Designing an antibody Fv against UPF0102 protein LBMAG16_07290

The target was UPF0102 protein LBMAG16_07290, from Actinomycetota.

Target sequence: MARARWAEDLVAKFYEQSGYEIVARNWHCREGELDIVATFSSDAALTIVVIEVKARATTNFGSPFEAVTLAKQKKLRIATRKFLVVNPEVHGEIRFDVVAVLGTQLEVLENAF

Starting heavy and light chains, each numbered sequentially: VH: QVQLVQSGAEVKKPGSSVKVSCKASGGSLSTAVFSWVRQAPGQGLEWMGWILLAFGTTNYAQKFQGRVIITADESSNTAYMELNSLKSEDTAVYYCAKNAPIREKEGNRIIRPALGIWGQGTMVTVSS VL: DIVLTQTPLSLPVSLGDQASISCRSSQSLVQSNGNTNLHWYLQKPGQSPKLLIYKVSNRFSGVPDRFSGSGSGTDFTLKISRVEAEDLGVYFCSQIDDNDDITFGAGTKLELK

Folding the sequences together gives this model.
Amino acid sequence: MARARWAEDLVAKFYEQSGYEIVARNWHCREGELDIVATFSSDAALTIVVIEVKARATTNFGSPFEAVTLAKQKKLRIATRKFLVVNPEVHGEIRFDVVAVLGTQLEVLENAF
Amino acid sequence: QVQLVQSGAEVKKPGSSVKVSCKASGGSLSTAVFSWVRQAPGQGLEWMGWILLAFGTTNYAQKFQGRVIITADESSNTAYMELNSLKSEDTAVYYCAKNAPIREKEGNRIIRPALGIWGQGTMVTVSS
Amino acid sequence: DIVLTQTPLSLPVSLGDQASISCRSSQSLVQSNGNTNLHWYLQKPGQSPKLLIYKVSNRFSGVPDRFSGSGSGTDFTLKISRVEAEDLGVYFCSQIDDNDDITFGAGTKLELK
Repeated sequence: MARARWAEDLVAKFYEQSGYEIVARNWHCREGELDIVATFSSDAALTIVVIEVKARATTNFGSPFEAVTLAKQKKLRIATRKFLVVNPEVHGEIRFDVVAVLGTQLEVLENAF
Repeated sequence: QVQLVQSGAEVKKPGSSVKVSCKASGGSLSTAVFSWVRQAPGQGLEWMGWILLAFGTTNYAQKFQGRVIITADESSNTAYMELNSLKSEDTAVYYCAKNAPIREKEGNRIIRPALGIWGQGTMVTVSS
Repeated sequence: DIVLTQTPLSLPVSLGDQASISCRSSQSLVQSNGNTNLHWYLQKPGQSPKLLIYKVSNRFSGVPDRFSGSGSGTDFTLKISRVEAEDLGVYFCSQIDDNDDITFGAGTKLELK
């Protein structure tokens, strides 16, 4: 929906302005898709951050971050591996973040899984 | 740490306009929501509106619709509030404020629940 | 629109007293995601407001543990276990809705007898 696209743009800008380089958005393979892939260089080491974007919480009974199921996590890990195979210049430690967008505010769960 | 520094006090005549600036330093602001809040002498806090700097999106409190214009200059990390058609009841201290990032006790979750960063305030006096 | 009603409007105290301030909302503040964005601010004389308690019961950084917040739904309370001179000023409750629109209570002035 329109709010999901807007939320993804906001998150991408947030990471760019936090010193990350956005290297892919809405990347697909047969096994899954990656919302945002970013990199961060520190101490001459590169960190690859795969960012799952959640636009608004979807339930009254749970945390925004409870929506990433084990099945989804597995798909994200497979898709990330395939992304790195086809982008060999992108290498380093992998971190998965989940970012919930609540109105105009961001809640970031770094290294969520 | 982000700091918000506002422009200096102003004395205005009824019917004129005022434009107050709020410059942020010490961090990135383009994903930040800036709120403007005013306080008349001896009175409480009154929210006027917000702006999302990255997109220039604004939302105004109904009371100020049509009189307030909130803008921003991303390149200078500065937000502005302009209030038109000033009346004596617009005499107030005008604050800018933004949500503060809070790292929760687990260490990996960052939330921005409330206005934790405030400017020093700008006194605007409307008198003839 | 949401209305926050604070009582009392003035609370005379002696140093060392326990103080209790009420904030009542015209409608439930429990959002669809289960969050309650009810916050407390202290404004000392001649100063900008400062965040004290966020999301009902969480102390902001640097806030002493003599401050505590509680409540749910429509009824919220801020307590000070032992009032100190630095605690004097005006306390505001506030709520932030799903569009980031903000409402403040009228304030409670904590002052010496």

All structures were computer models, and the effects on binding were predicted from those modelled interfaces rather than measured.

Step 1. The first change was heavy p.Arg112Phe, in CDR-H3. The arginine had rested against target Phe14 and hydrogen-bonded to the backbone of target Leu106. Predicted affinity was far higher, and this became the best design so far. The phenylalanine gave up the hydrogen bond but packed against both residues, suggesting that this nonpolar patch suited a ring better than a charge.

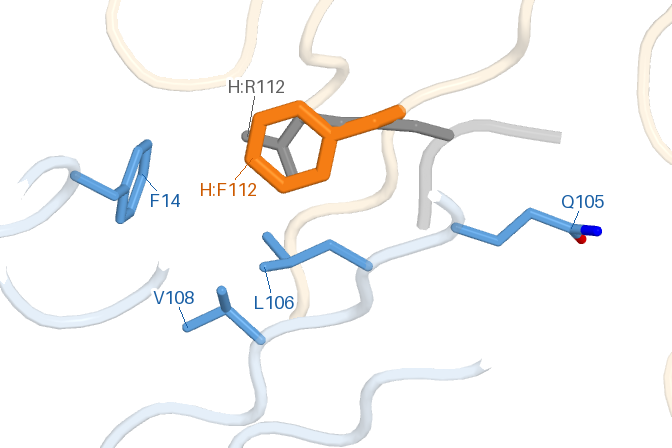
Heavy p.Arg112Phe beside target Phe14 and Leu106, with the old side chain gray, the new one orange and target residues blue. In every panel, a dashed line is a polar contact in that particular model; the text counts only contacts that most of the models share.

Step 2. Heavy p.Ser30Arg replaced a CDR-H1 serine that touched target Lys13 and hydrogen-bonded to target Gln17. By the model, the variant was far less likely to bind, and it was dropped. No reliable complex emerged, so the cause was uncertain; a long, positive side chain may have fitted poorly beside target Lys13.

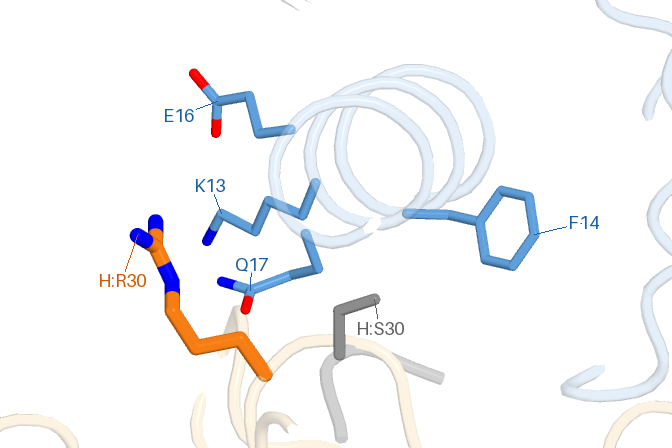
Heavy p.Ser30Arg near target Lys13, Phe14 and Gln17.

Step 3. Heavy p.Phe112Leu exchanged the ring lying against target Phe14 and Leu106 for a branched side chain. The change was predicted to be very damaging, so phenylalanine stayed. The binder could not be placed with confidence. Hydrophobicity alone seemed insufficient here, perhaps because leucine lacks the ring's broad, flat face.

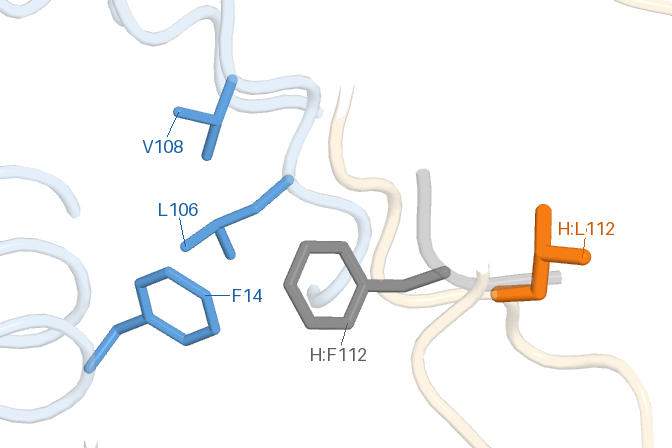
Heavy p.Phe112Leu with target Phe14, Leu106 and Val108.

Step 4. Heavy p.Thr31Trp enlarged a CDR-H1 residue that contacted target Leu10 and Phe14. Predicted affinity was about the same, and the change was not kept. Tryptophan retained those contacts, reached target Thr104 and Leu106, and hydrogen-bonded to the former's backbone. Meanwhile, heavy Ser30 lost its hydrogen bonds to target Gln17, which may have cancelled the gain.

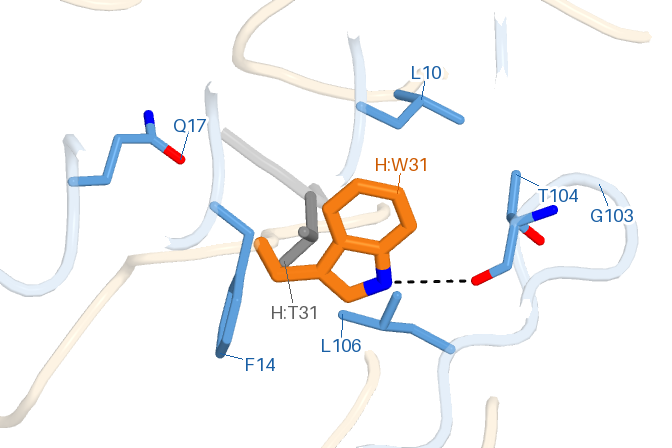
Heavy p.Thr31Trp among target Leu10, Phe14, Thr104 and Leu106.

Step 5. In CDR-H2, heavy p.Leu52Pro replaced a leucine that sat against target Trp6 and Leu10. The variant was predicted to bind more weakly and was set aside. Proline made no lasting contact, and heavy Phe55 lost touch with target Asp9. Lost packing and a constrained backbone were both plausible causes.

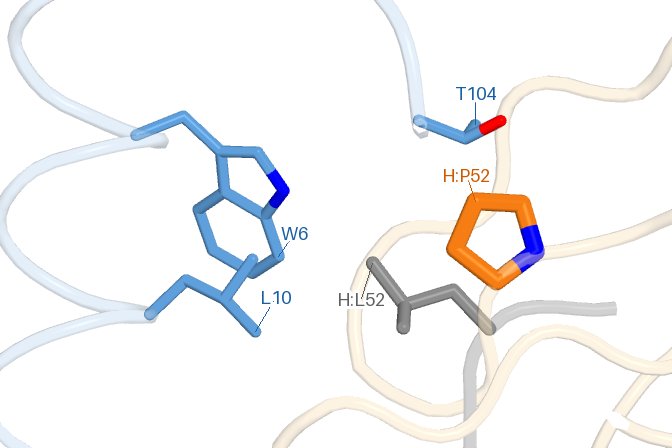
Heavy p.Leu52Pro near target Trp6 and Leu10.

Step 6. Heavy p.Ser30Gln returned to the serine touching target Lys13 and Gln17. Predicted affinity was higher, and the change was carried forward. Glutamine lay against target Phe14 and Gln17 and hydrogen-bonded to target Ser18, while the backbone of heavy Thr31 bonded to target Gln17. It probably offered more reach than serine without arginine's charge.

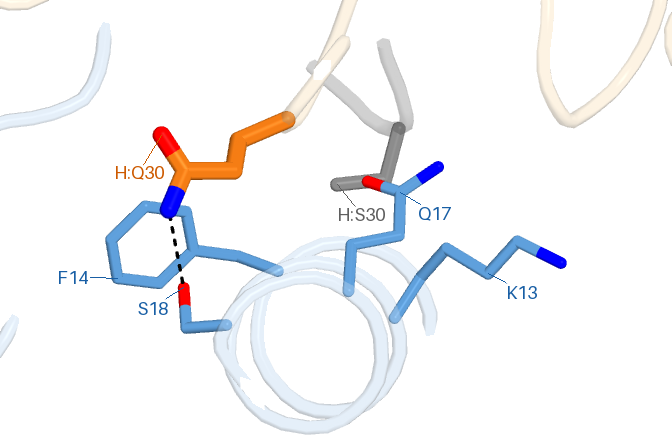
Heavy p.Ser30Gln beside target Phe14, Gln17 and Ser18.

Step 7. Heavy p.Thr31Val/p.Leu52Val/p.Thr57Arg came with light p.Val30Leu. Heavy Thr31 had contacted target Leu10, Phe14, Gln17 and Leu106, and heavy Leu52 had met target Trp6 and Leu10. Heavy Thr57 only grazed target Trp6, and light Val30 had no stable partner. The combination was predicted to bind more tightly and became the best design so far. Heavy Val31 kept the threonine's contacts, heavy Val52 and Arg57 packed against target Trp6, and light Leu30 stayed unengaged. A less polar heavy position 31 and better cover of the tryptophan may have helped, but no change was isolated.

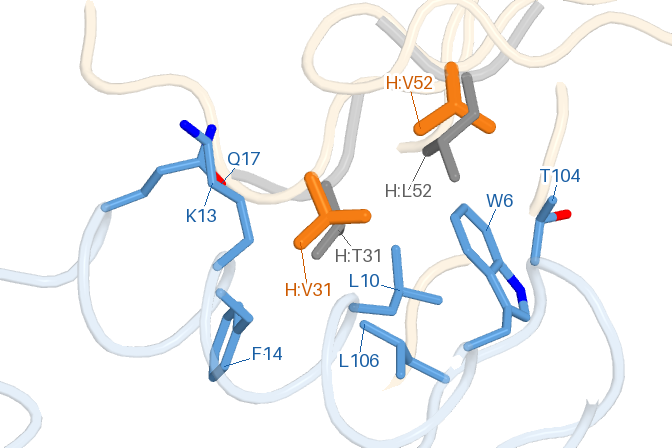
Heavy p.Thr31Val/p.Leu52Val with target Trp6, Leu10, Phe14 and Leu106.

Step 8. Heavy p.Arg57Lys swapped the CDR-H2 arginine on target Trp6 for another basic residue. The change was predicted to be tolerated, without gain, so arginine remained. Lysine made the same contact, presumably because either long, positive side chain can lie along an aromatic ring.

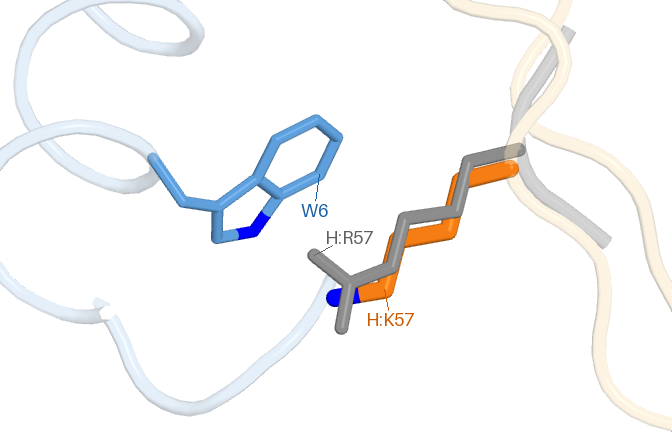
Heavy p.Arg57Lys beside target Trp6.

Step 9. Heavy p.Arg109Phe/p.Ile110Leu/p.Ile111Val, in CDR-H3, was combined with light p.Lys55Pro, in CDR-L2. Both basic residues had formed salt bridges with target Glu107, which heavy Ile111 also touched. Heavy Arg109 leaned on target Phe65, and heavy Ile110 paired backbones with target Val108. Predicted affinity was far lower, and the set was discarded. The loop slipped along the target strand: heavy Phe109 now paired with target Val108, and heavy Val111 with target Leu106. Both salt bridges vanished, as did one between heavy Arg103 and target Glu110. The shifted register and lost charge pairing probably contributed.

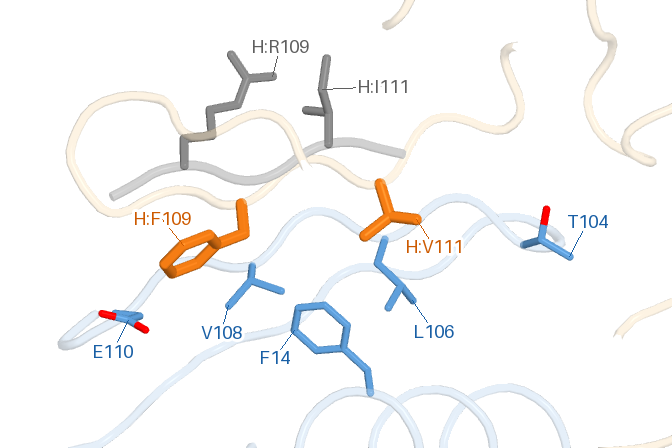
Heavy p.Arg109Phe/p.Ile111Val near target Phe14, Leu106 and Val108, with the old binder laid onto the new pose.

Step 10. The changes were heavy p.Ser28Thr/p.Val33Leu/p.Arg57Asn/p.Asn108His. In that order, the old residues had hydrogen-bonded to target Gln17, brushed target Thr104, rested on target Trp6 and bonded to the backbone of target Glu110. The model made this variant much less likely to bind, and none of it was kept. Heavy His108 moved to target Phe65. Backbone pairing passed from heavy positions 108 and 110 to 107 and 109, and the CDR-H3 salt bridges broke. A slipped register again seemed responsible, although which change caused it was unclear.

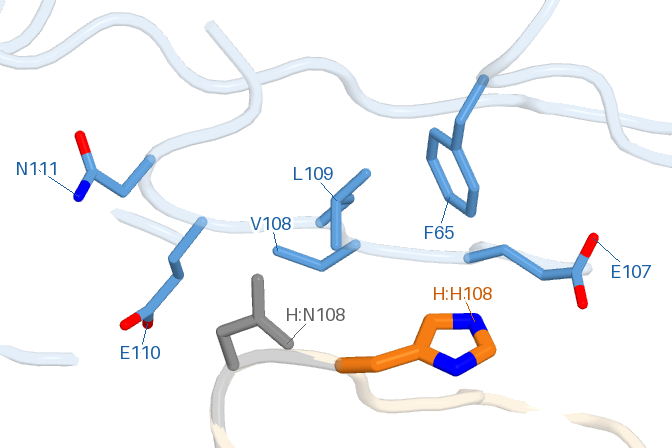
Heavy p.Asn108His with target Phe65, Val108 and Glu110.

Step 11. Heavy p.Trp50Asp/p.Pro101Leu/p.Ala114Glu accompanied light p.Asn99Ser. Heavy Trp50, in CDR-H2, had lain against target Thr104; the others, in CDR-H3 and CDR-L3, had no persistent contact. Together the changes were predicted to be advantageous, giving the best design so far. Of the new residues, only heavy Glu114 even skimmed the target, at Gln105. Elsewhere, heavy Gln30, heavy Val52 and light Asn35 gained packing with target Gln17, Thr104 and Pro64, respectively. The benefit may have been indirect, since the changed residues' own contacts did not explain it.

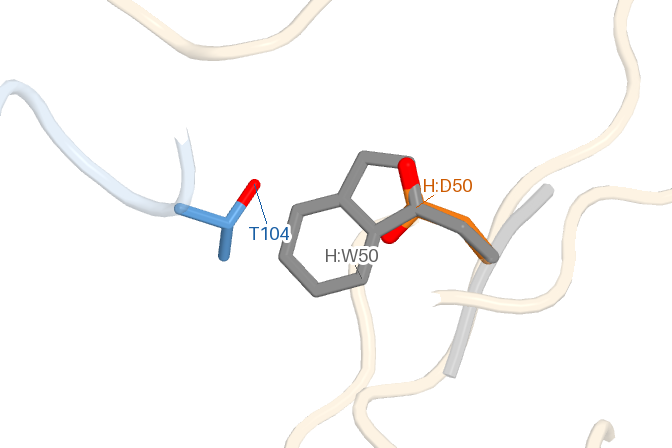
Heavy p.Trp50Asp near target Thr104.

Step 12. Heavy p.Asn108Thr/p.Phe112Tyr/p.Glu114Arg was joined by light p.Asn37Ser. Heavy Asn108 had bonded to the backbones of target Glu110 and Asn111, and heavy Phe112 had covered target Phe14 and Leu106. Target Gln105 was grazed by heavy Glu114 and hydrogen-bonded by light Asn37. This variant was predicted to bind far more weakly and was dropped. Threonine kept only the backbone pairing, tyrosine and serine preserved their predecessors' contacts, and arginine bonded to target Thr104. Losing the heavy asparagine's side-chain bonds or bringing a hydroxyl into the nonpolar patch could have been costly, but these effects were not separated.

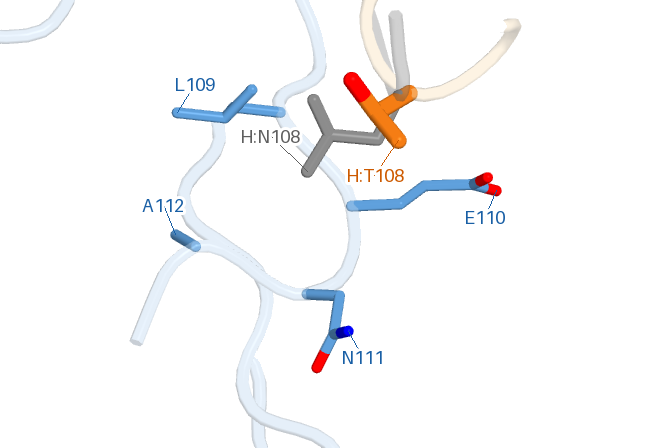
Heavy p.Asn108Thr beside target Glu110 and Asn111.

Step 13. Heavy p.Phe55Ser/p.Arg109Leu/p.Phe112Ser came with light p.Asn33Met. Heavy Phe55 had packed against target Trp6, Asp9, Leu10 and Lys13, heavy Arg109 had engaged target Phe65 and Glu107, and heavy Phe112 had met target Phe14 and Leu106. Light Asn33 made only glancing contacts, including target Pro64. The set was predicted to be severely damaging and was not retained. The model found no dependable binding arrangement, plausibly because both aromatic anchors had gone at once.

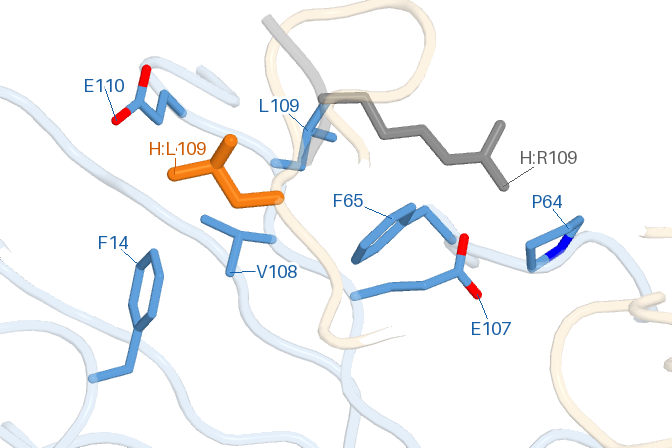
Heavy p.Arg109Leu near target Phe65 and Glu107, with the variant laid onto the earlier design's pose.

Step 14. Heavy p.Phe55Ile altered only the CDR-H2 ring spanning target Trp6, Asp9, Leu10 and Lys13. Predicted affinity was lower, so phenylalanine stayed. Isoleucine reached just target Trp6, and heavy Val31 and Val52 each lost some packing on the helix. The branched side chain apparently could not cover the same surface.

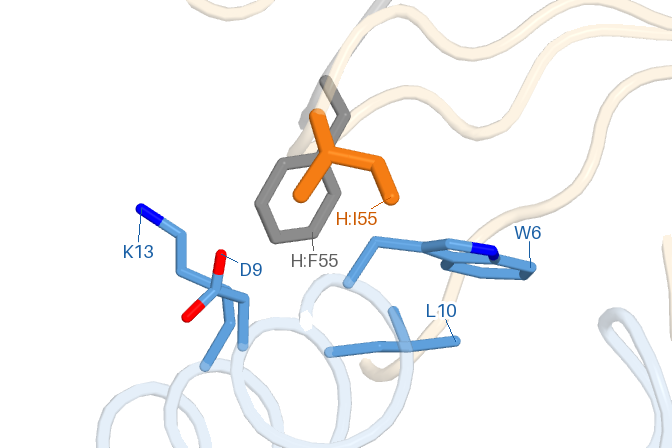
Heavy p.Phe55Ile with target Trp6, Asp9, Leu10 and Lys13.

Step 15. Light p.Gly34Asn added a side chain to a CDR-L1 residue that skimmed target Gly62 and Ser63. By the model, binding was about equally likely, and glycine was retained. Asparagine only brushed the same target loop, while light Asn35 lost its packing with target Pro64. The position seemed too peripheral to matter much.

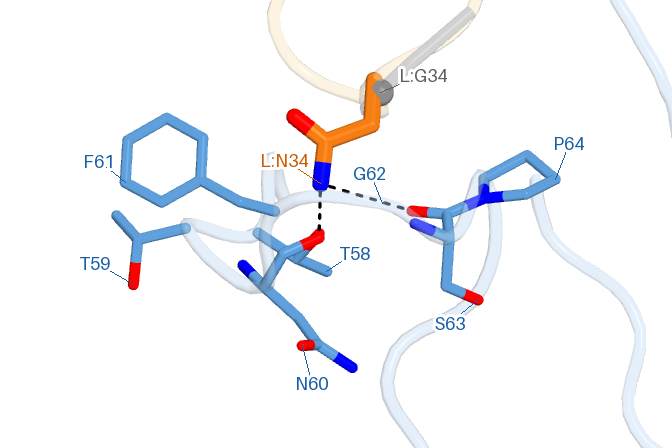
Light p.Gly34Asn beside target Asn60, Phe61, Gly62 and Ser63.

Step 16. Heavy p.Asn108Asp placed an acid where asparagine had bonded to the backbones of target Glu110 and Asn111. Predicted affinity was essentially unchanged, and asparagine stayed. Aspartate lost the side-chain hydrogen bonds but kept the backbone pairing and packing with target Glu110. Those side-chain bonds therefore looked dispensable, making them an unlikely sole explanation for step 12.

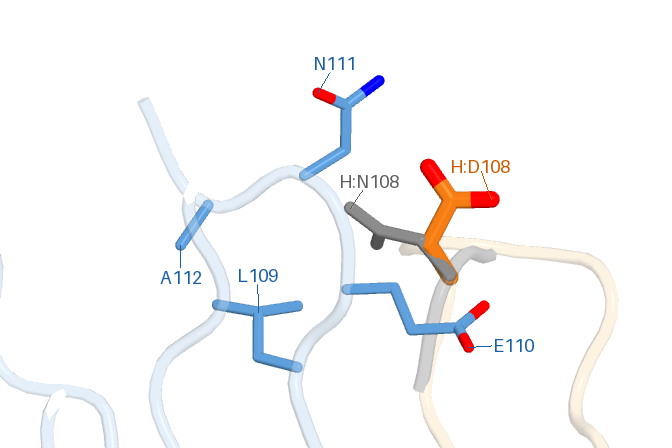
Heavy p.Asn108Asp near target Glu110 and Asn111.

Step 17. Heavy p.Arg109Ala trimmed the arginine that rested on target Phe65 and formed a salt bridge with target Glu107. The variant was predicted to bind about as tightly and was not adopted. Alanine merely grazed target Val108 and Leu109. The arginine's contacts apparently added little, so its removal alone probably did not explain steps 9 or 13.

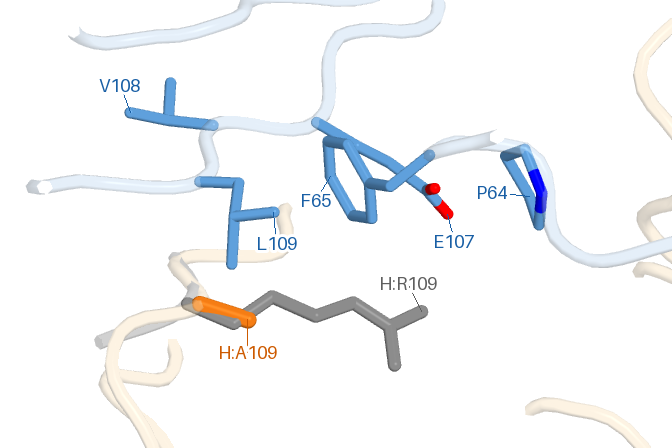
Heavy p.Arg109Ala with target Phe65, Glu107, Val108 and Leu109.

The best design overall came from step 11, with a predicted affinity far higher than the start and a confidently modelled interface. It carried heavy p.Ser30Gln/p.Thr31Val/p.Trp50Asp/p.Leu52Val/p.Thr57Arg/p.Pro101Leu/p.Arg112Phe/p.Ala114Glu and light p.Val30Leu/p.Asn99Ser.

Final sequence: VH: QVQLVQSGAEVKKPGSSVKVSCKASGGSLQVAVFSWVRQAPGQGLEWMGDIVLAFGRTNYAQKFQGRVIITADESSNTAYMELNSLKSEDTAVYYCAKNALIREKEGNRIIFPELGIWGQGTMVTVSS VL: DIVLTQTPLSLPVSLGDQASISCRSSQSLLQSNGNTNLHWYLQKPGQSPKLLIYKVSNRFSGVPDRFSGSGSGTDFTLKISRVEAEDLGVYFCSQIDDSDDITFGAGTKLELK

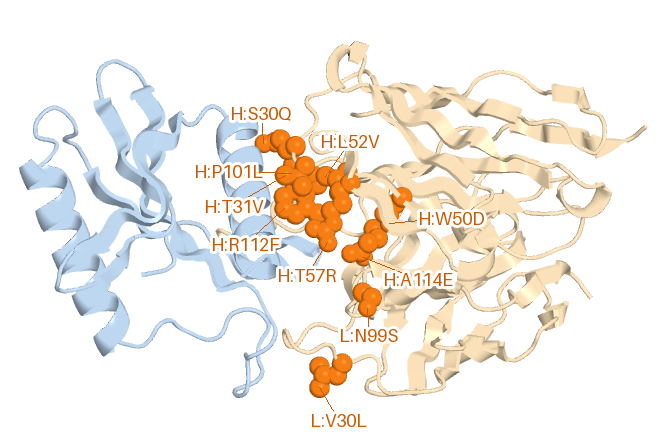
The whole final complex, with the target pale blue, the binder pale orange and side chains that differ from the start as orange spheres.

Against this target, the predictions favored phenylalanine at heavy 112, across target Phe14 and Leu106, and at heavy 55, along the helix from target Trp6 to Lys13. Aliphatic replacements fell short at both. Heavy 30 did best with neutral, polar glutamine. Valine suited heavy 31 and 52 as part of a combination, and either arginine or lysine served at heavy 57.

The favored designs also kept the backbones of heavy 108 and 110 paired with target Glu110 and Val108, although aspartate at heavy 108 and alanine at heavy 109 were tolerated. The predictions argued against arginine at heavy 30, proline at heavy 52, the loss of either aromatic anchor, and combinations that slid CDR-H3 along the target strand.